# Mutations in a minibinder against an enolase C-terminal domain-like protein

The target was an enolase C-terminal domain-like protein from Roseobacteraceae.

Target sequence: MTYCLTIKSVSARPAMVPLSRPITTAKIVIDKAPLVLIDVNAQEGVIGRSYIFGYTPLSLRPLTAMVENIADTLIGKTIDPVTRFAEMEAMFRLLGRQGVVGMAMAGLDVAFWDARAKAQDMSVAAVLGAEERPIKCYDSHGFFDPDRDAVDVELSLKQGFDALKFKLGAETVENDLARLRAGQDIVGSDKALMLDYNQAFSSAEAIRRMRRIEEEFYLDWIEEPVLAEDYAGHRAVRAALRTPVQTGENWWLPDDAARAVQAEICDHAMLDLIKIGGVTGWMRAAAIAQGASLPVSSHLFPEASAHVLAATPNCHLLEWMDVTSSIAADPYQIENGHLTPKGPGFGLEWDEKAVGKYLV

Starting binder sequence: MAAFSAAGSGEELEALLEELRRLRREYEAGADDLSDGERKRRRRRAQARFHILMARIPYRDLREEDREFIRSLRRLLSS

Computed backbone of the complex, before any changes:
Amino acid sequence: MTYCLTIKSVSARPAMVPLSRPITTAKIVIDKAPLVLIDVNAQEGVIGRSYIFGYTPLSLRPLTAMVENIADTLIGKTIDPVTRFAEMEAMFRLLGRQGVVGMAMAGLDVAFWDARAKAQDMSVAAVLGAEERPIKCYDSHGFFDPDRDAVDVELSLKQGFDALKFKLGAETVENDLARLRAGQDIVGSDKALMLDYNQAFSSAEAIRRMRRIEEEFYLDWIEEPVLAEDYAGHRAVRAALRTPVQTGENWWLPDDAARAVQAEICDHAMLDLIKIGGVTGWMRAAAIAQGASLPVSSHLFPEASAHVLAATPNCHLLEWMDVTSSIAADPYQIENGHLTPKGPGFGLEWDEKAVGKYLV
Amino acid sequence: MAAFSAAGSGEELEALLEELRRLRREYEAGADDLSDGERKRRRRRAQARFHILMARIPYRDLREEDREFIRSLRRLLSS
């Protein structure tokens, strides 16, 4: 009875939020995160919160509208996340559930889980039956420039990270090797290193580069060497290399996780909470990966990901990438390279004065 | 205090280290008799197990000899 929540209203607020550390890619520097903040207000006074990372300001209006449109159909219904998720899936059977639709569904699902856990005065991790244990993180760096970025890598070490990922894929493999050598010199031999190509290459080019890199380096994974939808290319890279192949941040809903596992395209899975279907979708996709003996890491959303990873038996590493600290009332902080889920809910609340500065 | 830094999981840590030692023994057992495809499948299973175990190990708090063992195992599984 006290756990029965009813959807009274939902707000979706687009914002351009300053980043504490700019995201540098091969092409651009991103210093503000386009976010859609979701508040699900229950009649009983509980507020469930989530956010969507929009990648570009162009997505903010469509995402906001889609969240509002879906939410209008749910007003007066109970906050039962699995039931509401099934209804949202059915609603879009003919249109499709990828892209803006999938992100809006996932954003609402995360907020529903937040609200339900808050009503029980529990963390989401505890509601899922998990210990609130520290989750090992890796520090996610952008396109690595040793001269520019050495200070940030040294700060990673001071924060206790023992795993770091660099984005690479420079003009030549010799440039990548030089950058990896410089990174290795900073971190020493005791740290795990990972490489992210962000879908940059053909399978032939990825294999050529990685065979050179494998002569010198023992990377814990290579991430998305080819286009995410290029399953044959991922298989070819996987077959040719000794380095584990990591992918999954571009899987839409558990359906894509199932297809990717069946196609044997990777050695490690990396799930994005807002693409995989929120908490509901995560738990399904993680179970699929577990059945195939795949380690599961997270992509983005470190706050909520810590909770679902605590409930993921095949948990690997949490991606640390801070996009919320400038608007969070009590931001999560790395402690000795780990992040501990806290409650009630996800333990993430907004500083509404700060939010107000960045609304668009 | 320092309750979560290492001491509260001493029995768990030793069990994880023993699992890594067992992983290495199993990985090396009978390796000379494997085809190329069998070696690759064994490497993949060992790598997956290694990474799940390492996710639970506070690597920076280990004794140097345990860190040396882990470095050599990572190198072996990448060879």
């Amino acid at each position: 009875m006290t756990y029965c929540l009813t959807i009274k209203s939902v707000s979706a607020r687009p914002a351009m939020v300053p980043l504490s550390r700019p995201i540098t890619t091969a092409k651009i520097v991103i210093d503000k995160a386009p976010l859609v903040l979701i508040d699900v207000n229950a009649q009983e006074g509980v507020i469930g919160r989530s956010y969507i990372f929009g990648y570009t300001p162009l997505s903010l209006r469509p995402l906001t509208a889609m969240v509002e449109n879906i939410a209008d159909t749910l007003i007066g219904k109970t906050i039962d996340p699995v039931t509401r998720f099934a209804e949202m899936e059915a609603m879009f059977r003919l249109l499709g559930r990828q892209g803006v639709v999938g992100m809006a569904m996932a954003g609402l699902d995360v907020a529903f889980w937040d609200a339900r856990a808050k009503a029980q005065d529990m963390s989401v991790a505890a509601v899922l039956g998990a210990e609130e244990r520290p989750i090992k993180c890796y520090d996610s760096h952008g396109f690595f420039d040793p001269d520019r970025d050495a200070v940030d890598v040294e700060l990673s070490l001071k924060q206790g990270f023992d795993a770091l990922k660099f984005k690479l894929g420079a003009e030549t493999v010799e440039n990548d090797l030089a950058r990896l050598r410089a990174g290795q010199d900073i971190v020493g031999s005791d740290k795990a290193l990972m490489l992210d190509y962000n879908q940059a290459f053909s399978s032939a080019e990825a294999i050529r580069r990685m065979r050179r890199i494998e002569e010198e380096f023992y990377l814990d994974w290579i991430e998305e060497p080819v286009l995410a939808e290029d399953y044959a290319g991922h298989r070819a890279v996987r077959a040719a290399l000794r380095t584990p192949v990591q992918t999954g941040e571009n899987w839409w809903l558990p359906d894509d996780a199932a297809r990717a596992v069946q196609a044997e395209i990777c050695d490690h899975a990396m799930l994005d909470l807002i693409k995989i279907g929120g908490v509901t979708g995560w738990m399904r996709a993680a179970a699929i990966a577990q059945g195939a003996s795949l380690p599961v890491s997270s992509h983005l959303f470190p706050e909520a990901s810590a909770h679902v990873l605590a409930a993921t038996p095949n948990c690997h590493l949490l991606e640390w990438m801070d996009v919320t600290s400038s608007i969070a009332a009590d931001p999560y902080q790395i402690e000795n390279g780990h992040l501990t889920p806290k409650g009630p809910g996800f333990g993430l609340e907004w500083d509404e004065k700060a939010v107000g500065k960045y609304l668009v | 205090m320092a309750a979560f830094s290492a001491a509260g999981s001493g029995e768990e840590l030793e069990a994880l280290l023993e699992e890594l030692r067992r992983l290495r023994r199993e990985y090396e057992a009978g390796a000379d008799d494997l085809s190329d495809g069998e070696r690759k499948r064994r490497r993949r299973r060992a790598q997956a197990r290694f990474h799940i175990l390492m996710a639970r190990i506070p690597y920076r708090d280990l004794r140097e000899e345990d860190r040396e063992f882990i470095r050599s195992l990572r190198r072996l599984l990448s060879s």

All structures and outcomes described here were predicted by computation, and none was measured experimentally.

## R74Y

With R74Y, the binder was predicted to hold the target far less firmly than the starting design did. In the binder's third helix, R74 had formed a salt bridge with target D220. Tyrosine left no reliable binding mode, probably because its neutral ring could not replace that charge pairing.

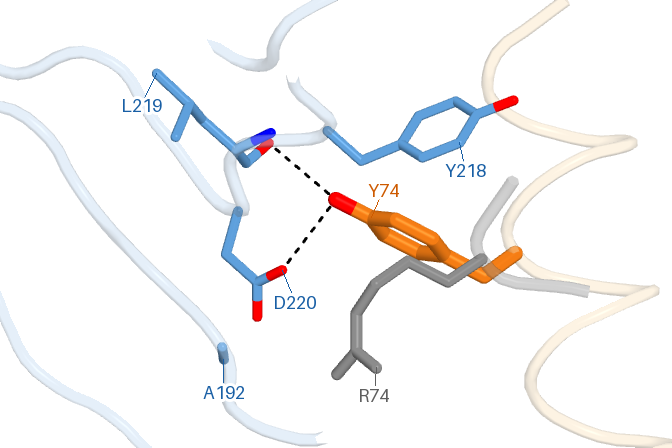
R74Y near target A192, Y218, L219 and D220, with the old side chain gray, the new one orange and target residues blue. Only one of the repeated predictions is pictured each time, with dashes for its possible hydrogen bonds; some don't hold up in repeat predictions, and the text doesn't count them.

## R67E

R67E was expected to weaken binding greatly. Binder R67, also in the third helix, had made a salt bridge with target D190, and the glutamate design could not be placed with confidence. Setting one carboxylate against another plausibly turned attraction into repulsion.

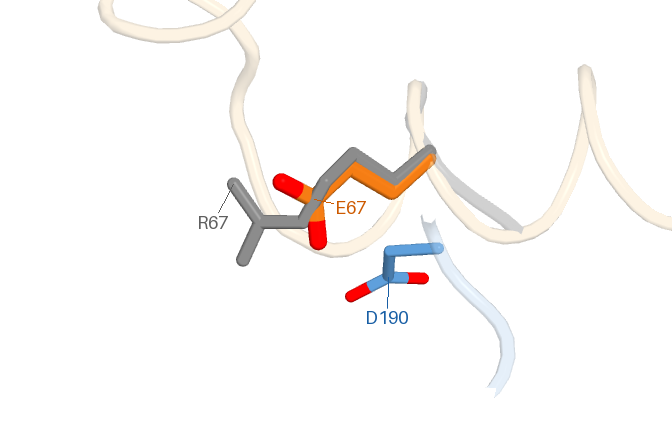
R67E laid onto the earlier design's pose, beside target D190.

## R74K

The predicted effect of R74K on binding was negligible, and the starting design remained the best so far. Lysine kept the salt bridge to target D220, lay against target Y218 and hydrogen-bonded to its backbone. Alongside R74Y, this suggested that positive charge mattered more here than arginine's particular shape.

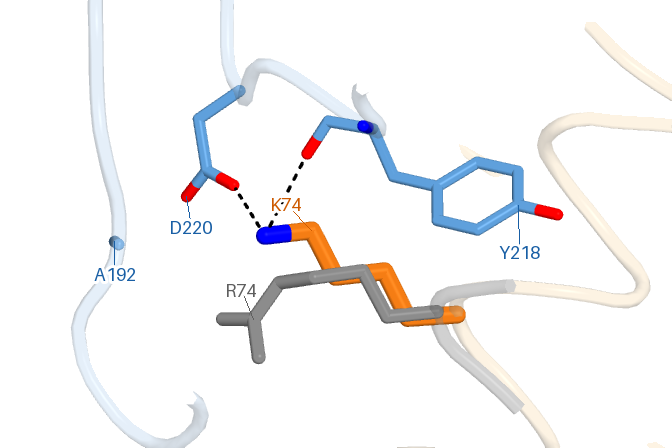
R74K with target A192, Y218 and D220.

## R67A

With R67A, the modelled binder held the target much less firmly. Alanine removed the salt bridge to target D190, and no dependable complex emerged. Since alanine added no negative charge, losing the arginine appeared sufficient to explain both results at this position.

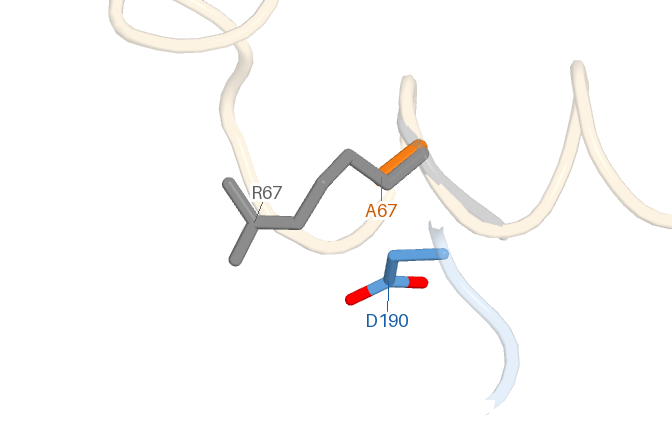
R67A superimposed on the earlier design's pose, with target D190.

## A55G

A55G was expected to leave binding essentially as it was, and it was not retained. In the binder's second helix, A55 had rested on target H316, whereas glycine only grazed target K136 and H316. Elsewhere, binder R71 gained packing against target D190. The alanine methyl group seemed dispensable.

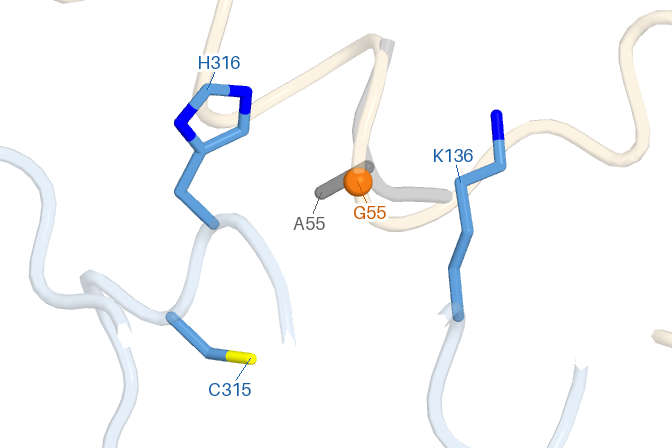
A55G near target K136, C315 and H316.

## S79D

The computed effect of S79D on binding was unfavorable. The binder's terminal serine had made only glancing contact with target R242, and aspartate merely brushed target Y218 and R242, forming no salt bridge. These faint contacts did not explain the decline.

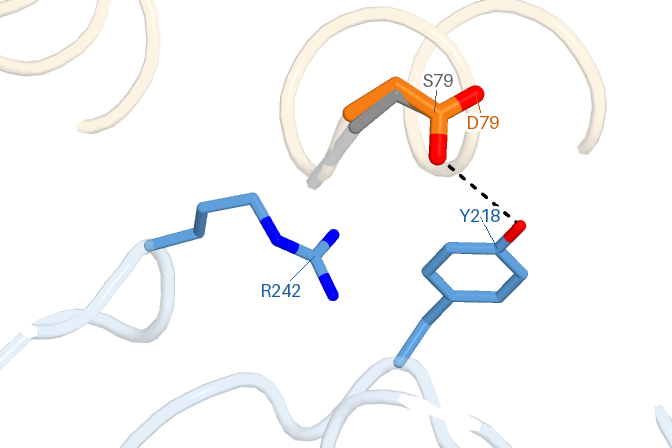
S79D beside target Y218 and R242.

## H51R

With H51R, the binder's predicted hold on the target was far weaker. H51, in its second helix, had nestled against target D220, H268 and H316. Although arginine might have paired with the aspartate, the design had no convincing placement, perhaps because the longer side chain did not fit a site suited to a compact ring.

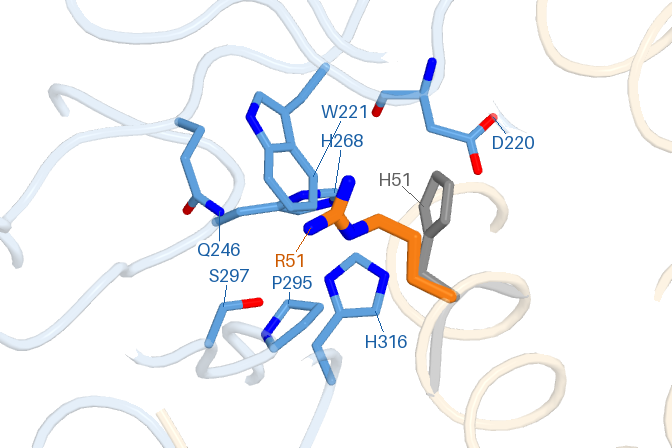
H51R laid onto the earlier design's pose, among target residues including D220, H268 and H316.

## R44M

R44M was expected to weaken binding severely. From the binder's second helix, R44 had formed a salt bridge with target D267 and a hydrogen bond to the backbone of target R238, lying against that residue despite their like charges. Methionine gave no trustworthy complex, presumably because it could supply neither polar interaction.

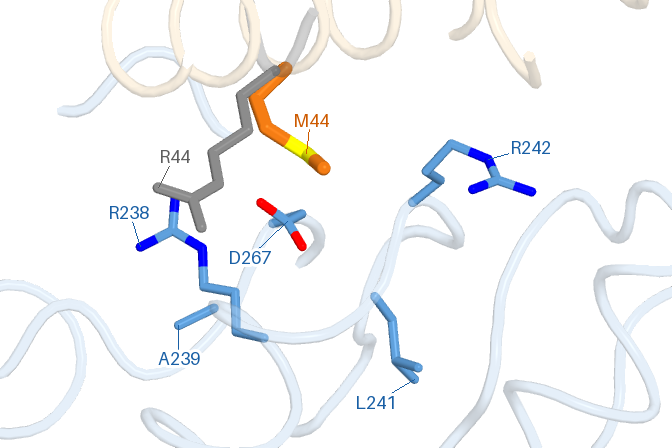
R44M with target R238, A239, L241, R242 and D267.

## R60H

R60H had no appreciable effect on predicted binding and was not carried forward. In the loop after the binder's second helix, R60 had touched target G160 and hydrogen-bonded to target N336. Histidine instead settled against target D162 and K191, so one set of contacts may have compensated for the other.

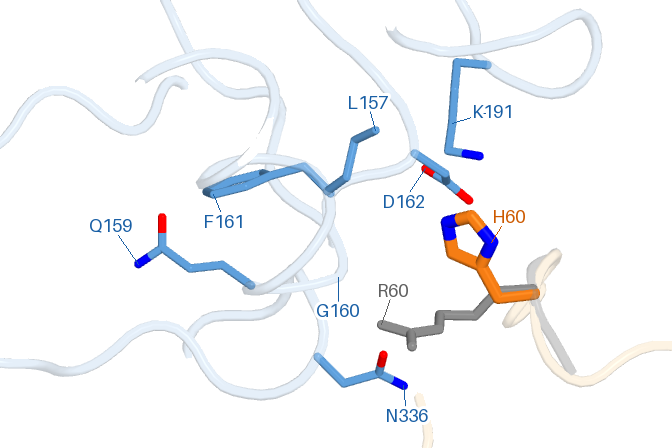
R60H among target residues including G160, D162, K191 and N336.

## P58G

With P58G, the binder was predicted to hold the target more firmly, making this the best design so far and the basis for what followed. The loop proline had made no lasting target contact, and glycine only skimmed target D162 and H338. However, neighboring binder Y59 gained packing against D162. Replacing rigid proline with flexible glycine may have let the loop seat that tyrosine better.

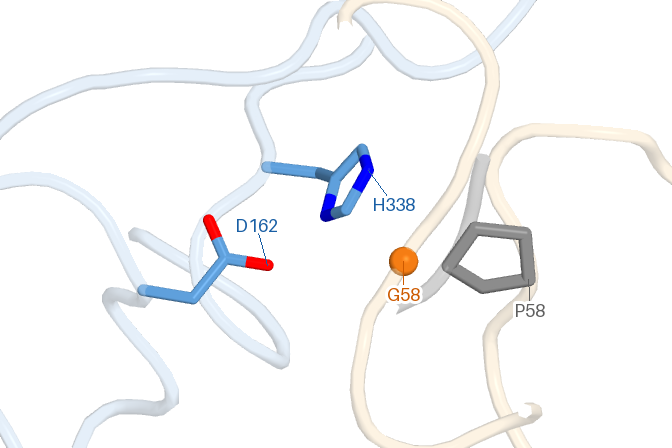
P58G near target D162 and H338.

## R43F

R43F was expected to leave binding about level with the P58G design, and it was not kept. Both side chains reached from the second helix to lie against target R242, which may explain the tolerance. Binder K40 gained a hydrogen bond to the backbone of target L241. Meanwhile, binder I57 and Y59 lost their backbone hydrogen bonds to target K136 and D162, respectively, and Y59 lost its packing against target D190.

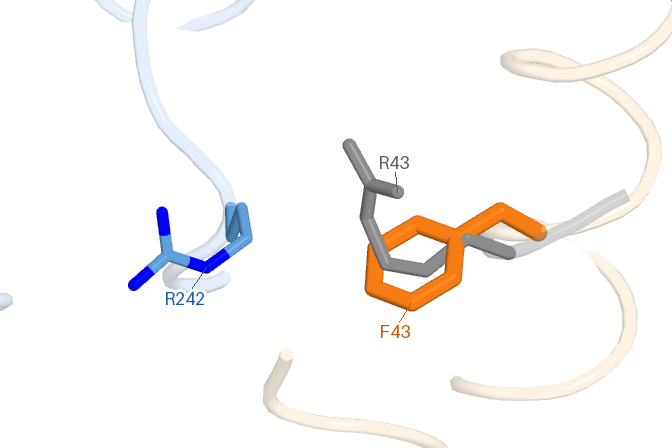
R43F beside target R242.

## A48D

The modelled effect of A48D on binding was strongly unfavorable. A48, in the binder's second helix, had sat against target P295, and with aspartate the binder's placement became uncertain. A larger, charged group was probably hard to accommodate against the nonpolar proline ring, and nearby target D267 may have repelled it.

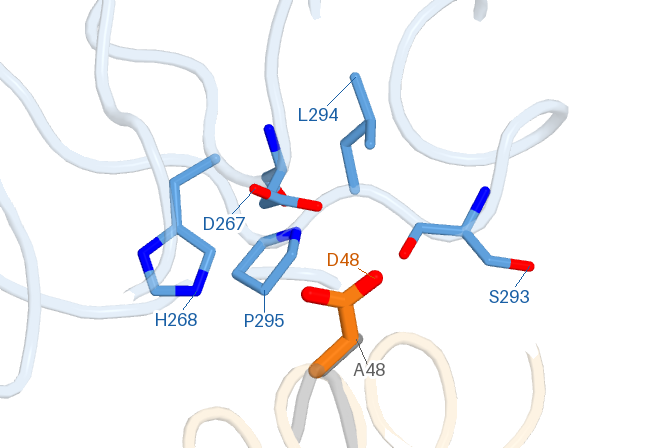
A48D overlaid on the earlier design's pose, with target D267, H268, S293, L294 and P295.

## I57Q

With I57Q, the binder held the target less firmly in the prediction. This loop position kept its backbone hydrogen bond to target K136, and binder R60 gained contact with target G160. Binder Y59, however, lost its backbone hydrogen bond to target D162 and its packing against target D162 and D190. Isoleucine may have helped organize the loop, although R43F had shed some of the same contacts without evident cost.

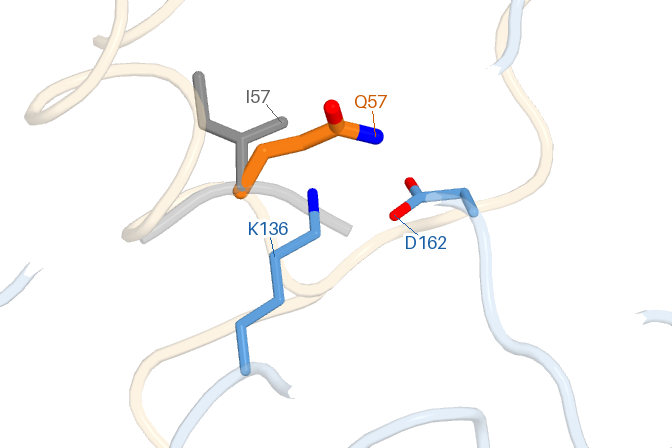
I57Q with target K136 and D162.

## R75A

R75A was expected to leave binding much the same, so the P58G design stayed the best so far. Binder R75, in the third helix, had leaned on target Y218, while alanine made no persistent contact. Unlike the salt-bridging R67 and R74, this arginine apparently contributed little.

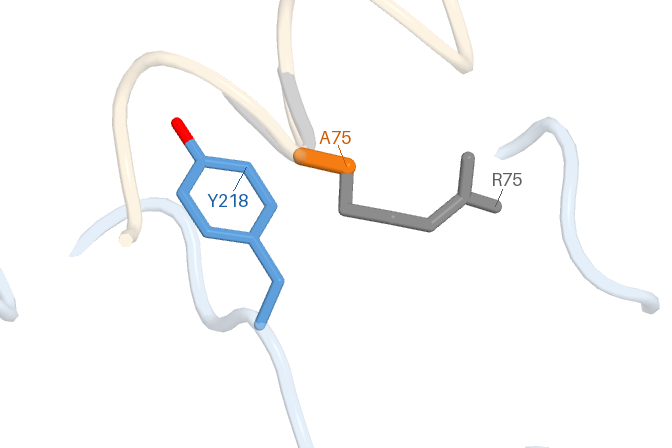
R75A beside target Y218.

## R44Y

The predicted effect of R44Y on binding was highly unfavorable. Tyrosine replaced the arginine that had engaged target R238 and D267, and no well-defined complex resulted. Bulk and a hydrogen-bonding hydroxyl seemingly could not substitute for the positive charge facing D267.

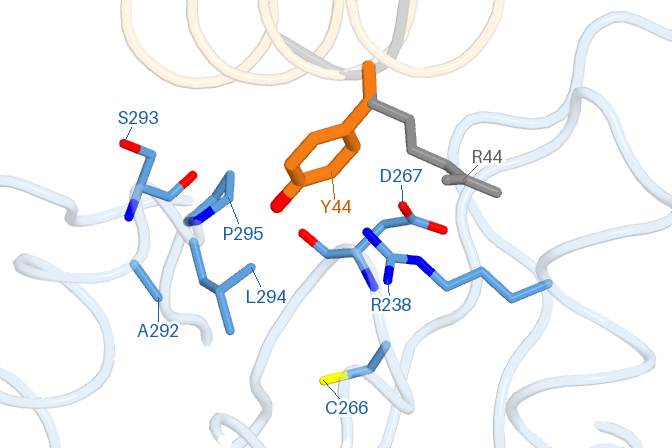
R44Y laid onto the earlier design's pose, among target residues including R238, D267 and P295.

## R44S

With R44S, the computed hold on the target was also far weaker. Serine was too short to reproduce arginine's contacts with target R238 and D267, and the binding mode was unresolved. Hydrophobic, aromatic and small polar replacements had now fared alike, pointing to a need for a long, positively charged side chain.

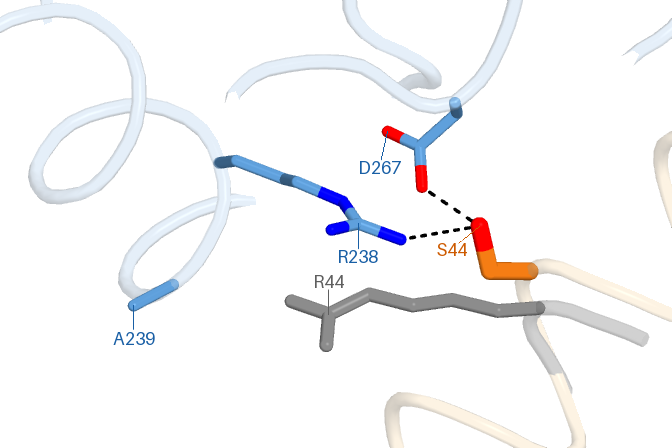
R44S near target R238, A239 and D267.

## S78Q

S78Q was expected to improve binding over P58G alone, and it was retained. At the end of the binder's third helix, glutamine preserved serine's packing against target Y218 and its backbone hydrogen bond to target R242. It also added a hydrogen bond to the backbone of target L219, so its longer reach plausibly accounted for the gain. Elsewhere, binder R74 gained contact with target Y218, and binder R43 lost contact with target R242.

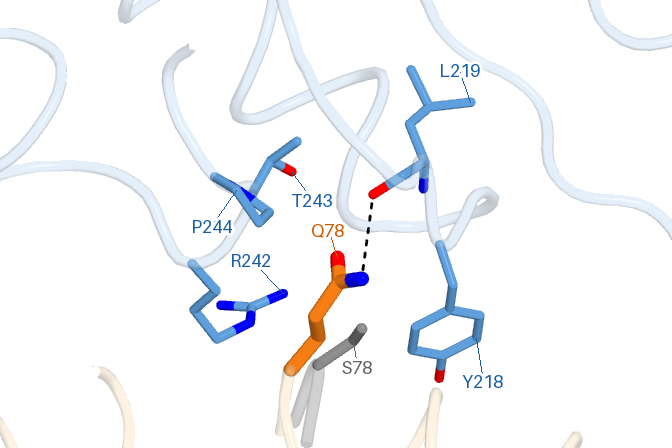
S78Q with target Y218, L219, R242, T243 and P244.

## P58G+S78Q

The best design overall carried P58G+S78Q. Its interface was modelled with confidence, and it was predicted to bind better than the starting design.

Final binder sequence: MAAFSAAGSGEELEALLEELRRLRREYEAGADDLSDGERKRRRRRAQARFHILMARIGYRDLREEDREFIRSLRRLLQS

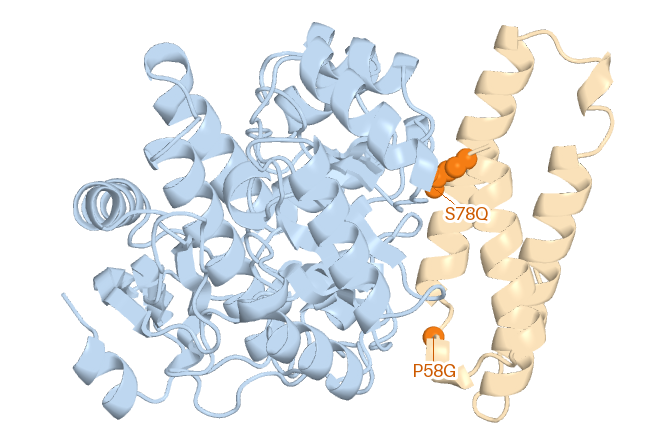
The whole final complex, with the target pale blue, the binder pale orange and the mutated residues of P58G+S78Q as orange spheres.

The predictions favored a binder that met the target's aspartates with positive side chains: R44 at target D267, R67 at target D190, and arginine or lysine at position 74 for target D220. In the final model, R67 only packed against D190, while binder R71, which was never mutated, supplied the salt bridge. Compact residues were preferred in the second helix, with A48 against target P295 and H51 against target D220, H268 and H316.

The predictions also favored isoleucine at binder position 57 and glycine at 58, ahead of the contacting Y59, and a glutamine at 78 long enough to reach the target backbone. Binder positions 43, 55, 60 and 75 tolerated the replacements tried. The changes to avoid were removal of the positive charge at 44, 67 or 74, aspartate at 48 or 79, arginine at 51 and glutamine at 57.